# Mutating a minibinder against an Aquimarina STAS/SEC14 domain-containing protein

The starting design is a helical minibinder of 64 residues, set against a STAS/SEC14 domain-containing protein from Aquimarina. The structures and outcomes described here are computed predictions, and none has been tested in an experiment.

Starting binder: QSFRDEVARYSDEEVVEEIYRLLRELYPGLSEEQLERFRSTLPEVDPETLRDFLASLMEERARR

Target, possibly one domain of the full protein: MIATYDLDFCHIQIYNDYLVVTMNEGITVVPEHQNIMPGLVEQHFKNKPFVYISNRIHSYSVNPTTHLKSSKIENLIGIAVVSDNTLQKNQTKIEKAFFSKAFEYFTTMEEALQWKDSMIKNHSH

The two are predicted to dock like this:
């Protein structure tokens, strides 16, 4: 783990080729929340591919159009959602439609990390 | 104000039609391909999730 950030609406863990974002209980994720991303990308992922992992351990909502803004981040190569909640699984089907790159749902962090490894490996070649 | 309560009264057809209307209003740059990707989700997504999405679009419009 390279860095952590504790913001008003989320906790962020930075790693070499991925970040893990955990939204706080009761947050509705909206496109404006993505305003933090350019600074993080410049500081931690400049000129290299990375994966965003959404760790959904709390009750919160996502406005699926948020991912239209995520799609504009050139070196963001994929989004993984981690949740064992059926409502989250259904919501991610709509979210996937609004993200232009790879978007996958997993019930465990271990599966998401394995997918991230595969994504980074395939992109580098 | 709870847009979710308002949307609960809509038929499934009304929910989808209103989602398209709001997507075009809020995101006029969306391509037909992007809208088709959303349309392709409809058979797999339950009606309550679509109502949650519509309510979130109504909230977004209200914030603008």
């Amino acid at each position: 783990m390279i860095a952590t950030y504790d913001l008003d609406f989320c906790h962020i863990q930075i790693y070499n080729d991925y970040l893990v974002v955990t939204m706080n209980e009761g947050i509705t994720v909206v496109p404006e929340h993505q305003n933090i991303m350019p600074g993080l990308v410049e500081q931690h992922f400049k000129n290299k591919p990375f994966v965003y992992i959404s760790n959904r351990i709390h009750s919160y909502s996502v406005n699926p159009t948020t991912h239209l803004k995520s799609s504009k981040i050139e070196n963001l190569i994929g989004i993984a959602v981690v949740s064992d909640n059926t409502l989250q699984k259904n919501q991610t089907k709509i979210e996937k439609a609004f993200f232009s790159k790879a978007f996958e749902y997993f019930t465990t962090m271990e599966e998401a990390l394995q997918w991230k490894d595969s994504m980074i490996k395939n992109h580098s070649h | 104000q709870s847009f979710r309560d308002e949307v609960a009264r809509y038929s499934d057809e009304e929910v989808v039609e209103e989602i398209y209307r709001l997507l075009r209003e809020l995101y006029p740059g969306l391509s037909e391909e992007q809208l088709e990707r959303f349309r392709s989700t409809l058979p797999e997504v339950d009606p309550e999730t679509l109502r949650d999405f519509l309510a979130s679009l109504m909230e977004e419009r209200a914030r603008r």

Binder Leu23, Phe38 and Phe53 gather around target Phe98, and both binder phenylalanines also meet target Ile94. Binder Tyr27 hydrogen-bonds to target Thr65, and binder Glu60 to target Asn63 and Thr65. Every mutation below is in the binder, and each variant is compared with the current lead, the best design up to that point.

1. Where does a variant with tyrosine 27 to histidine and glutamate 44 to aspartate stand against the starting design? It is predicted to be ahead, and becomes the current lead. In a binder loop, His27 keeps the hydrogen bond to target Thr65 and the packing against Thr65 and Leu68. In helix 3, Asp44 keeps a backbone hydrogen bond to target Lys93. These unchanged contacts do not explain the gain, and neither mutation can be credited alone.

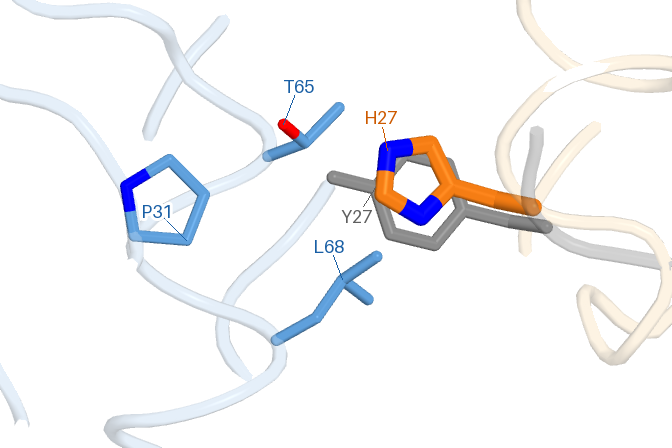
Tyrosine 27 to histidine, with the old side chain gray, the new one orange, and target Pro31, Thr65 and Leu68 blue. Only one of the repeated predictions is pictured each time, with dashes for its possible hydrogen bonds; the text follows the consensus of the predictions, so the two can differ.

2. Could glutamine 34 to threonine weaken the interaction? That is unlikely: it is predicted to strengthen it, and is carried forward. In helix 3, glutamine only grazes target Leu68 and Ala97, whereas threonine rests against Phe98. Its methyl group plausibly suits that aromatic ring better than a long polar side chain. Elsewhere, binder Asp46 gains contact with target Asn90, and binder His27 loses its hydrogen bond.

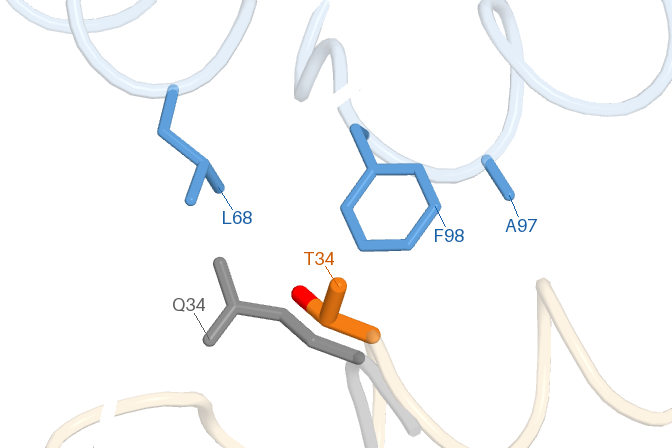
Glutamine 34 to threonine, with target Leu68, Ala97 and Phe98.

3. How would serine 56 to leucine change engagement with the target? It strengthens the modelled engagement and joins the current lead. Both side chains lie against target Asn63 from helix 4. The partner is the same, so the larger leucine may simply cover this target loop more fully.

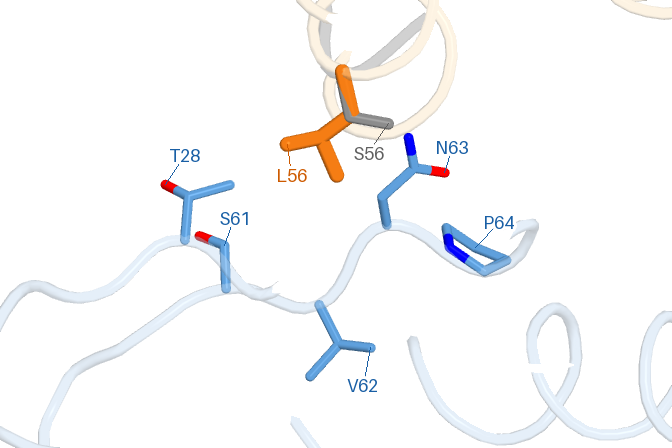
Serine 56 to leucine, with target Thr28, Ser61, Val62, Asn63 and Pro64.

4. Where does leucine 23 to tyrosine, with phenylalanine 38 to tryptophan, leave the binder? It is predicted to fall far behind the current lead, and is dropped. Binder Leu23, in helix 2, and Phe38, in helix 3, both touch target Phe98, but the variant cannot be placed reliably. Bulkier rings may overcrowd this cluster, though either mutation could be responsible.

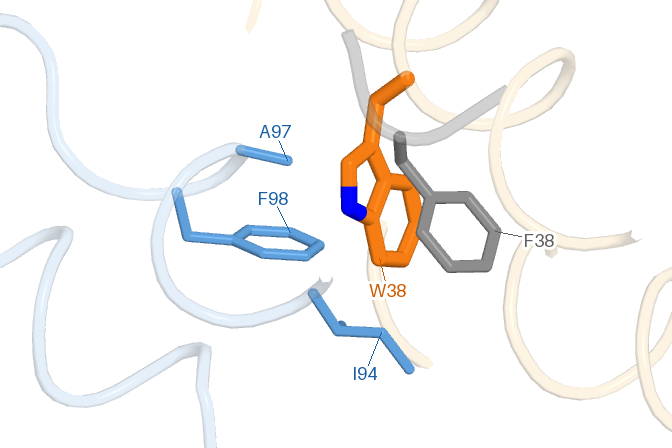
Phenylalanine 38 to tryptophan, overlaid on the earlier design's pose, with target Ile94, Ala97 and Phe98.

5. Could leucine 23 to tryptophan, with glutamate 60 to tyrosine, weaken the interaction? Yes, the predicted loss is large, and the current lead stays. The pair alters both a contact with target Phe98 and the hydrogen-bond partner of target Asn63 and Thr65. No dependable bound arrangement emerges, so crowding by tryptophan is only a possibility.

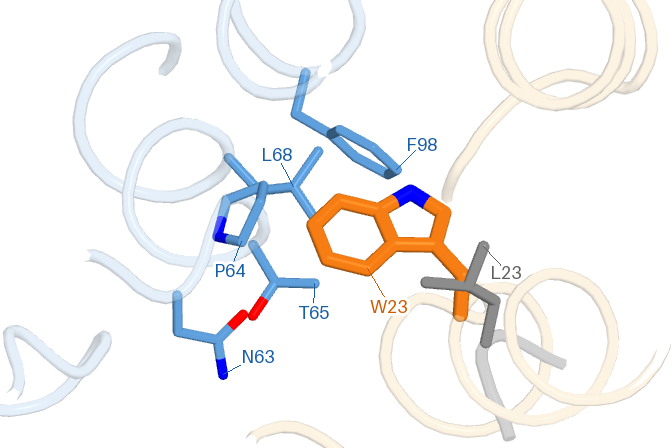
Leucine 23 to tryptophan, overlaid on the earlier design's pose, with target Asn63, Pro64, Thr65, Leu68 and Phe98.

6. How would threonine 41 to alanine affect engagement? Predicted engagement is about the same, so threonine stays. From helix 3 it brushes target Lys93, Ile94 and Ala97, while alanine brushes only Lys93. Binder Val45 also loses contact with target Lys93. These contacts seem to contribute little.

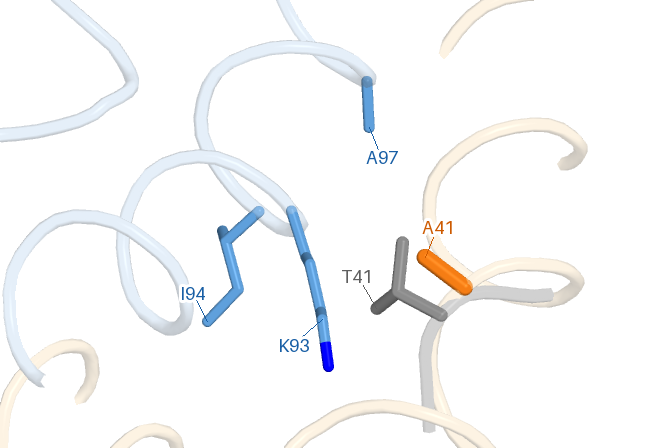
Threonine 41 to alanine, with target Lys93, Ile94 and Ala97.

7. Where does a variant with threonine 41 to valine and valine 45 to glutamate stand? It is predicted to be level with the current lead, and is not kept. Binder Val41 settles against target Lys93, while loop position 45 trades target Lys93 for Asn90 and retains Ile94. Binder Asp44 loses its backbone hydrogen bond, so gains and losses may cancel.

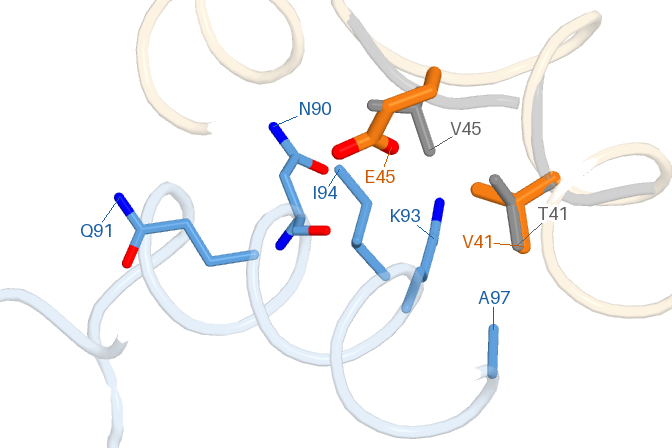
Valine 45 to glutamate and threonine 41 to valine, with target Asn90, Gln91, Lys93, Ile94 and Ala97.

8. Could glutamate 60 to tyrosine alone weaken the interaction? Probably not: computed binding stays similar, and glutamate remains. In helix 4, tyrosine gives up the hydrogen bonds to target Asn63 and Thr65, but lies along Val30, Pro31 and Glu32 and hydrogen-bonds to Glu32. Binder His27 also regains its bond to target Thr65. This apparently even trade points to tryptophan 23 as the likelier problem in variant 5.

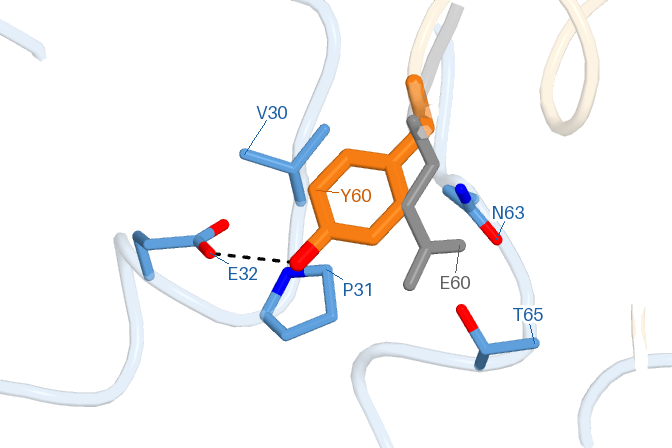
Glutamate 60 to tyrosine, with target Val30, Pro31, Glu32, Asn63 and Thr65.

9. What does proline 43 to glycine do to engagement? The prediction is essentially unchanged, as is the current lead. Neither residue holds a lasting target contact from this spot in helix 3. Binder Asp44 gains packing and a salt bridge with target Lys93, and binder Thr49 meets target Ile94, without evident benefit.

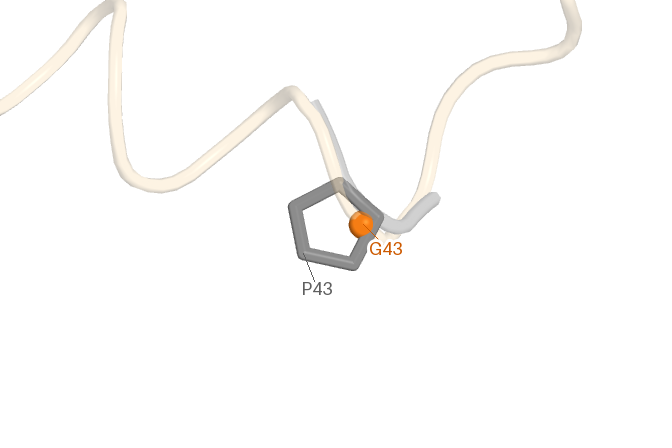
Proline 43 to glycine, with no target residue near enough to draw.

10. How does threonine 41 to isoleucine compare with the current lead? The two are level in predicted binding, so it is not adopted. Isoleucine turns a glancing contact with target Ile94 into closer packing, and binder Thr49 reaches that residue too. Extra hydrophobic contact here seems to add little.

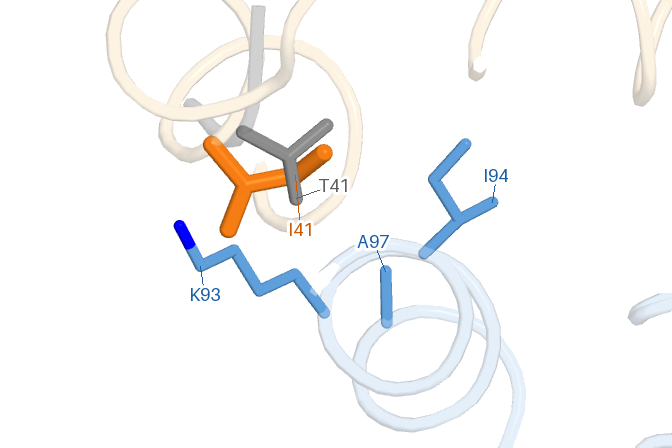
Threonine 41 to isoleucine, with target Lys93, Ile94 and Ala97.

11. Could histidine 27 to leucine, with threonine 41 to tryptophan, weaken the interaction? Yes, it is predicted to be far weaker, and both are discarded. The variant's position on the target is uncertain. Leucine may replace histidine poorly beside target Thr65 and Leu68, or tryptophan may be too large beside target Ile94. The two effects cannot be separated.

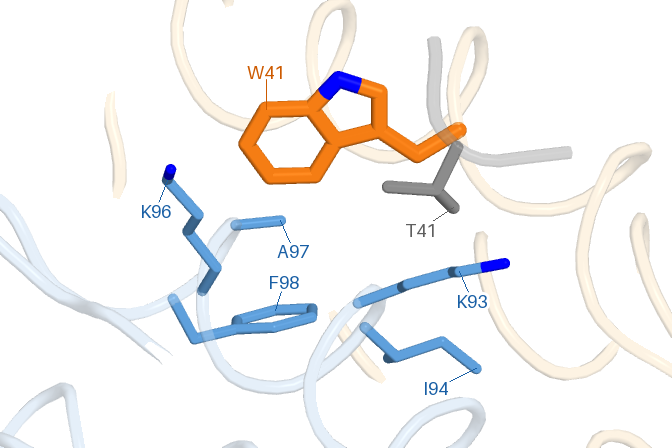
Threonine 41 to tryptophan, overlaid on the earlier design's pose, with target Lys93, Ile94, Lys96, Ala97 and Phe98.

12. How would leucine 50 to valine, with glutamate 60 to aspartate, change engagement? Modelled engagement holds steady, and neither helix 4 mutation is kept. Position 50 skims target Ile94 either way. The shorter aspartate loses the hydrogen bonds to target Asn63 and Thr65, while binder Phe53 gains contact with the latter. Those bonds again appear dispensable.

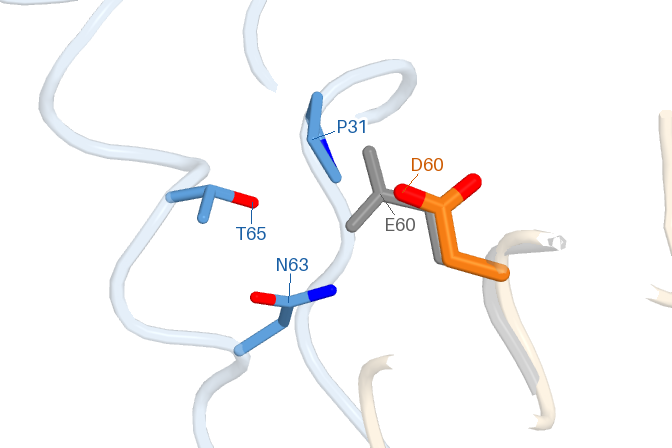
Glutamate 60 to aspartate, with target Pro31, Asn63 and Thr65.

13. Where does leucine 56 to proline stand against the current lead? It is far behind in predicted binding, so leucine stays. Proline still touches target Asn63, binder His27 regains its hydrogen bond, and binder Thr49 meets target Ile94, so contacts do not explain the loss. Proline lacks the backbone hydrogen that a helix needs and probably destabilizes helix 4.

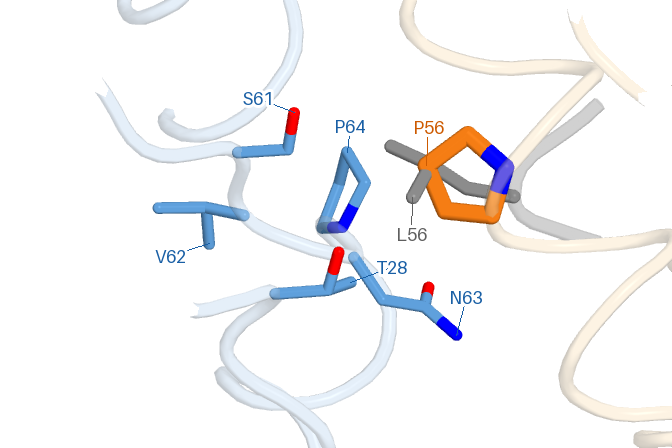
Leucine 56 to proline, with target Thr28, Ser61, Val62, Asn63 and Pro64.

14. Could leucine 23 to aspartate, with aspartate 52 to asparagine, weaken the interaction? Yes, weaker binding is expected, and the variant is set aside. Position 52, in helix 4, has no persistent target contact in either form. Binder Asp23 still meets target Phe98, and burying a charge against that ring is the likely cost, though it is not tested alone. New contacts from binder His27 and Phe53 to target Thr65 do not make up for the loss.

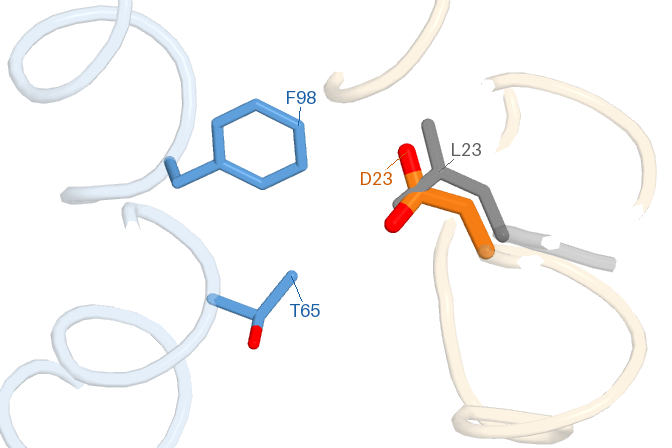
Leucine 23 to aspartate, with target Thr65 and Phe98.

15. How would threonine 49 to asparagine alter engagement? It makes little predicted difference, and is not retained. From helix 4, both small polar side chains only graze target Asn90, Gln91 and Ile94, which suggests a tolerant edge position. Binder Phe53 adds a contact with target Thr65.

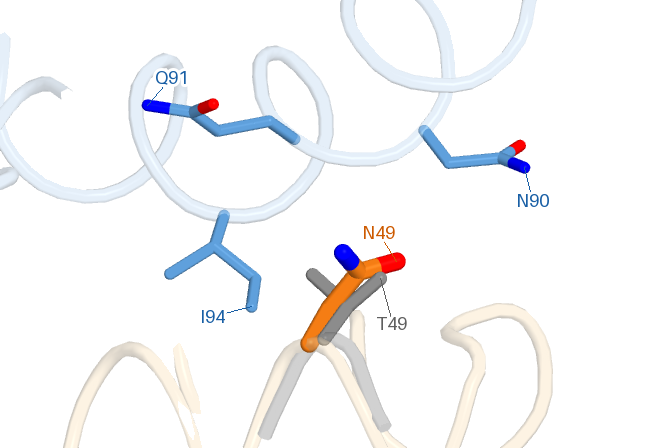
Threonine 49 to asparagine, with target Asn90, Gln91 and Ile94.

16. Where does threonine 41 to valine stand on its own? It is computed to be level with the current lead, which stays. Valine has nearly the shape of threonine and keeps just a faint contact with target Lys93, so the hydroxyl appears unimportant.

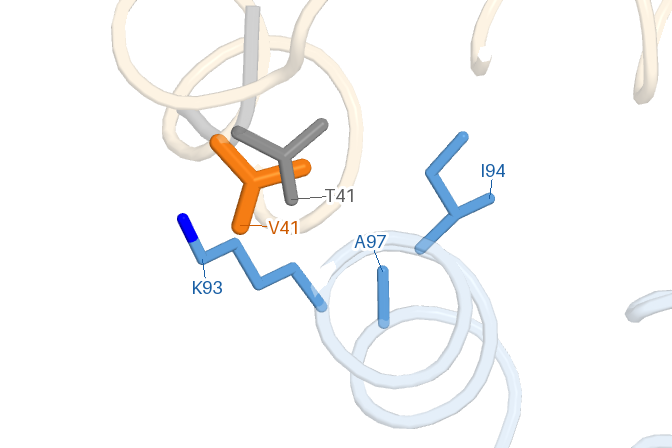
Threonine 41 to valine, with target Lys93, Ile94 and Ala97.

17. Could glutamate 59 to glutamine weaken the interaction? It is unlikely to: predicted binding is similar, and the mutation is left out. Glutamate just reaches target Thr28 from helix 4, and glutamine makes no regular contact, so this charge probably matters little.

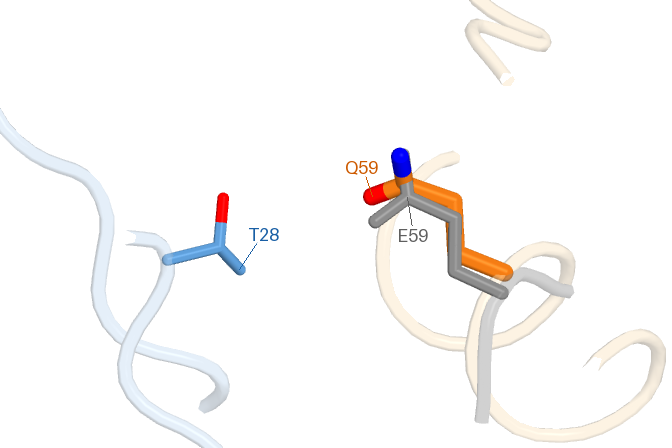
Glutamate 59 to glutamine, with target Thr28.

The best design overall is variant 3, which carries His27, Thr34, Asp44 and Leu56. It is predicted to bind far better than the starting design, and its interface is modelled with confidence.

Final binder: QSFRDEVARYSDEEVVEEIYRLLRELHPGLSEETLERFRSTLPDVDPETLRDFLALLMEERARR

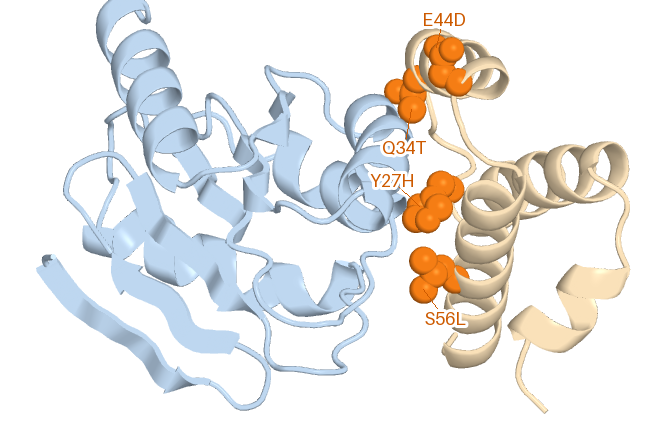
The final complex, with the target pale blue, the binder pale orange, and side chains that differ from the start as orange spheres.

The predictions favor a closely fitted hydrophobic cluster around target Ile94 and Phe98, built from binder Leu23, Phe38, Val45 and Phe53, with a compact threonine at 34. Across target Asn63 to Leu68, they favor leucine over serine at binder position 56, alongside binder His27 and Leu30. Binder Arg37 and Asp44 supply hydrogen bonds to target Ala97 and Lys93, respectively, although the benefit of binder His27 and Asp44 is seen only as a pair.

Binder positions 41, 43, 49, 59 and 60 accept the single mutations tried, and added contacts there bring no clear predicted gain. The predictions argue against proline at 56 and, less directly because the mutations come in pairs, against a large ring or a negative charge at 23. Tryptophan at 38 or 41 and leucine at 27 also deserve caution, as each appears only in a double variant predicted to bind far worse.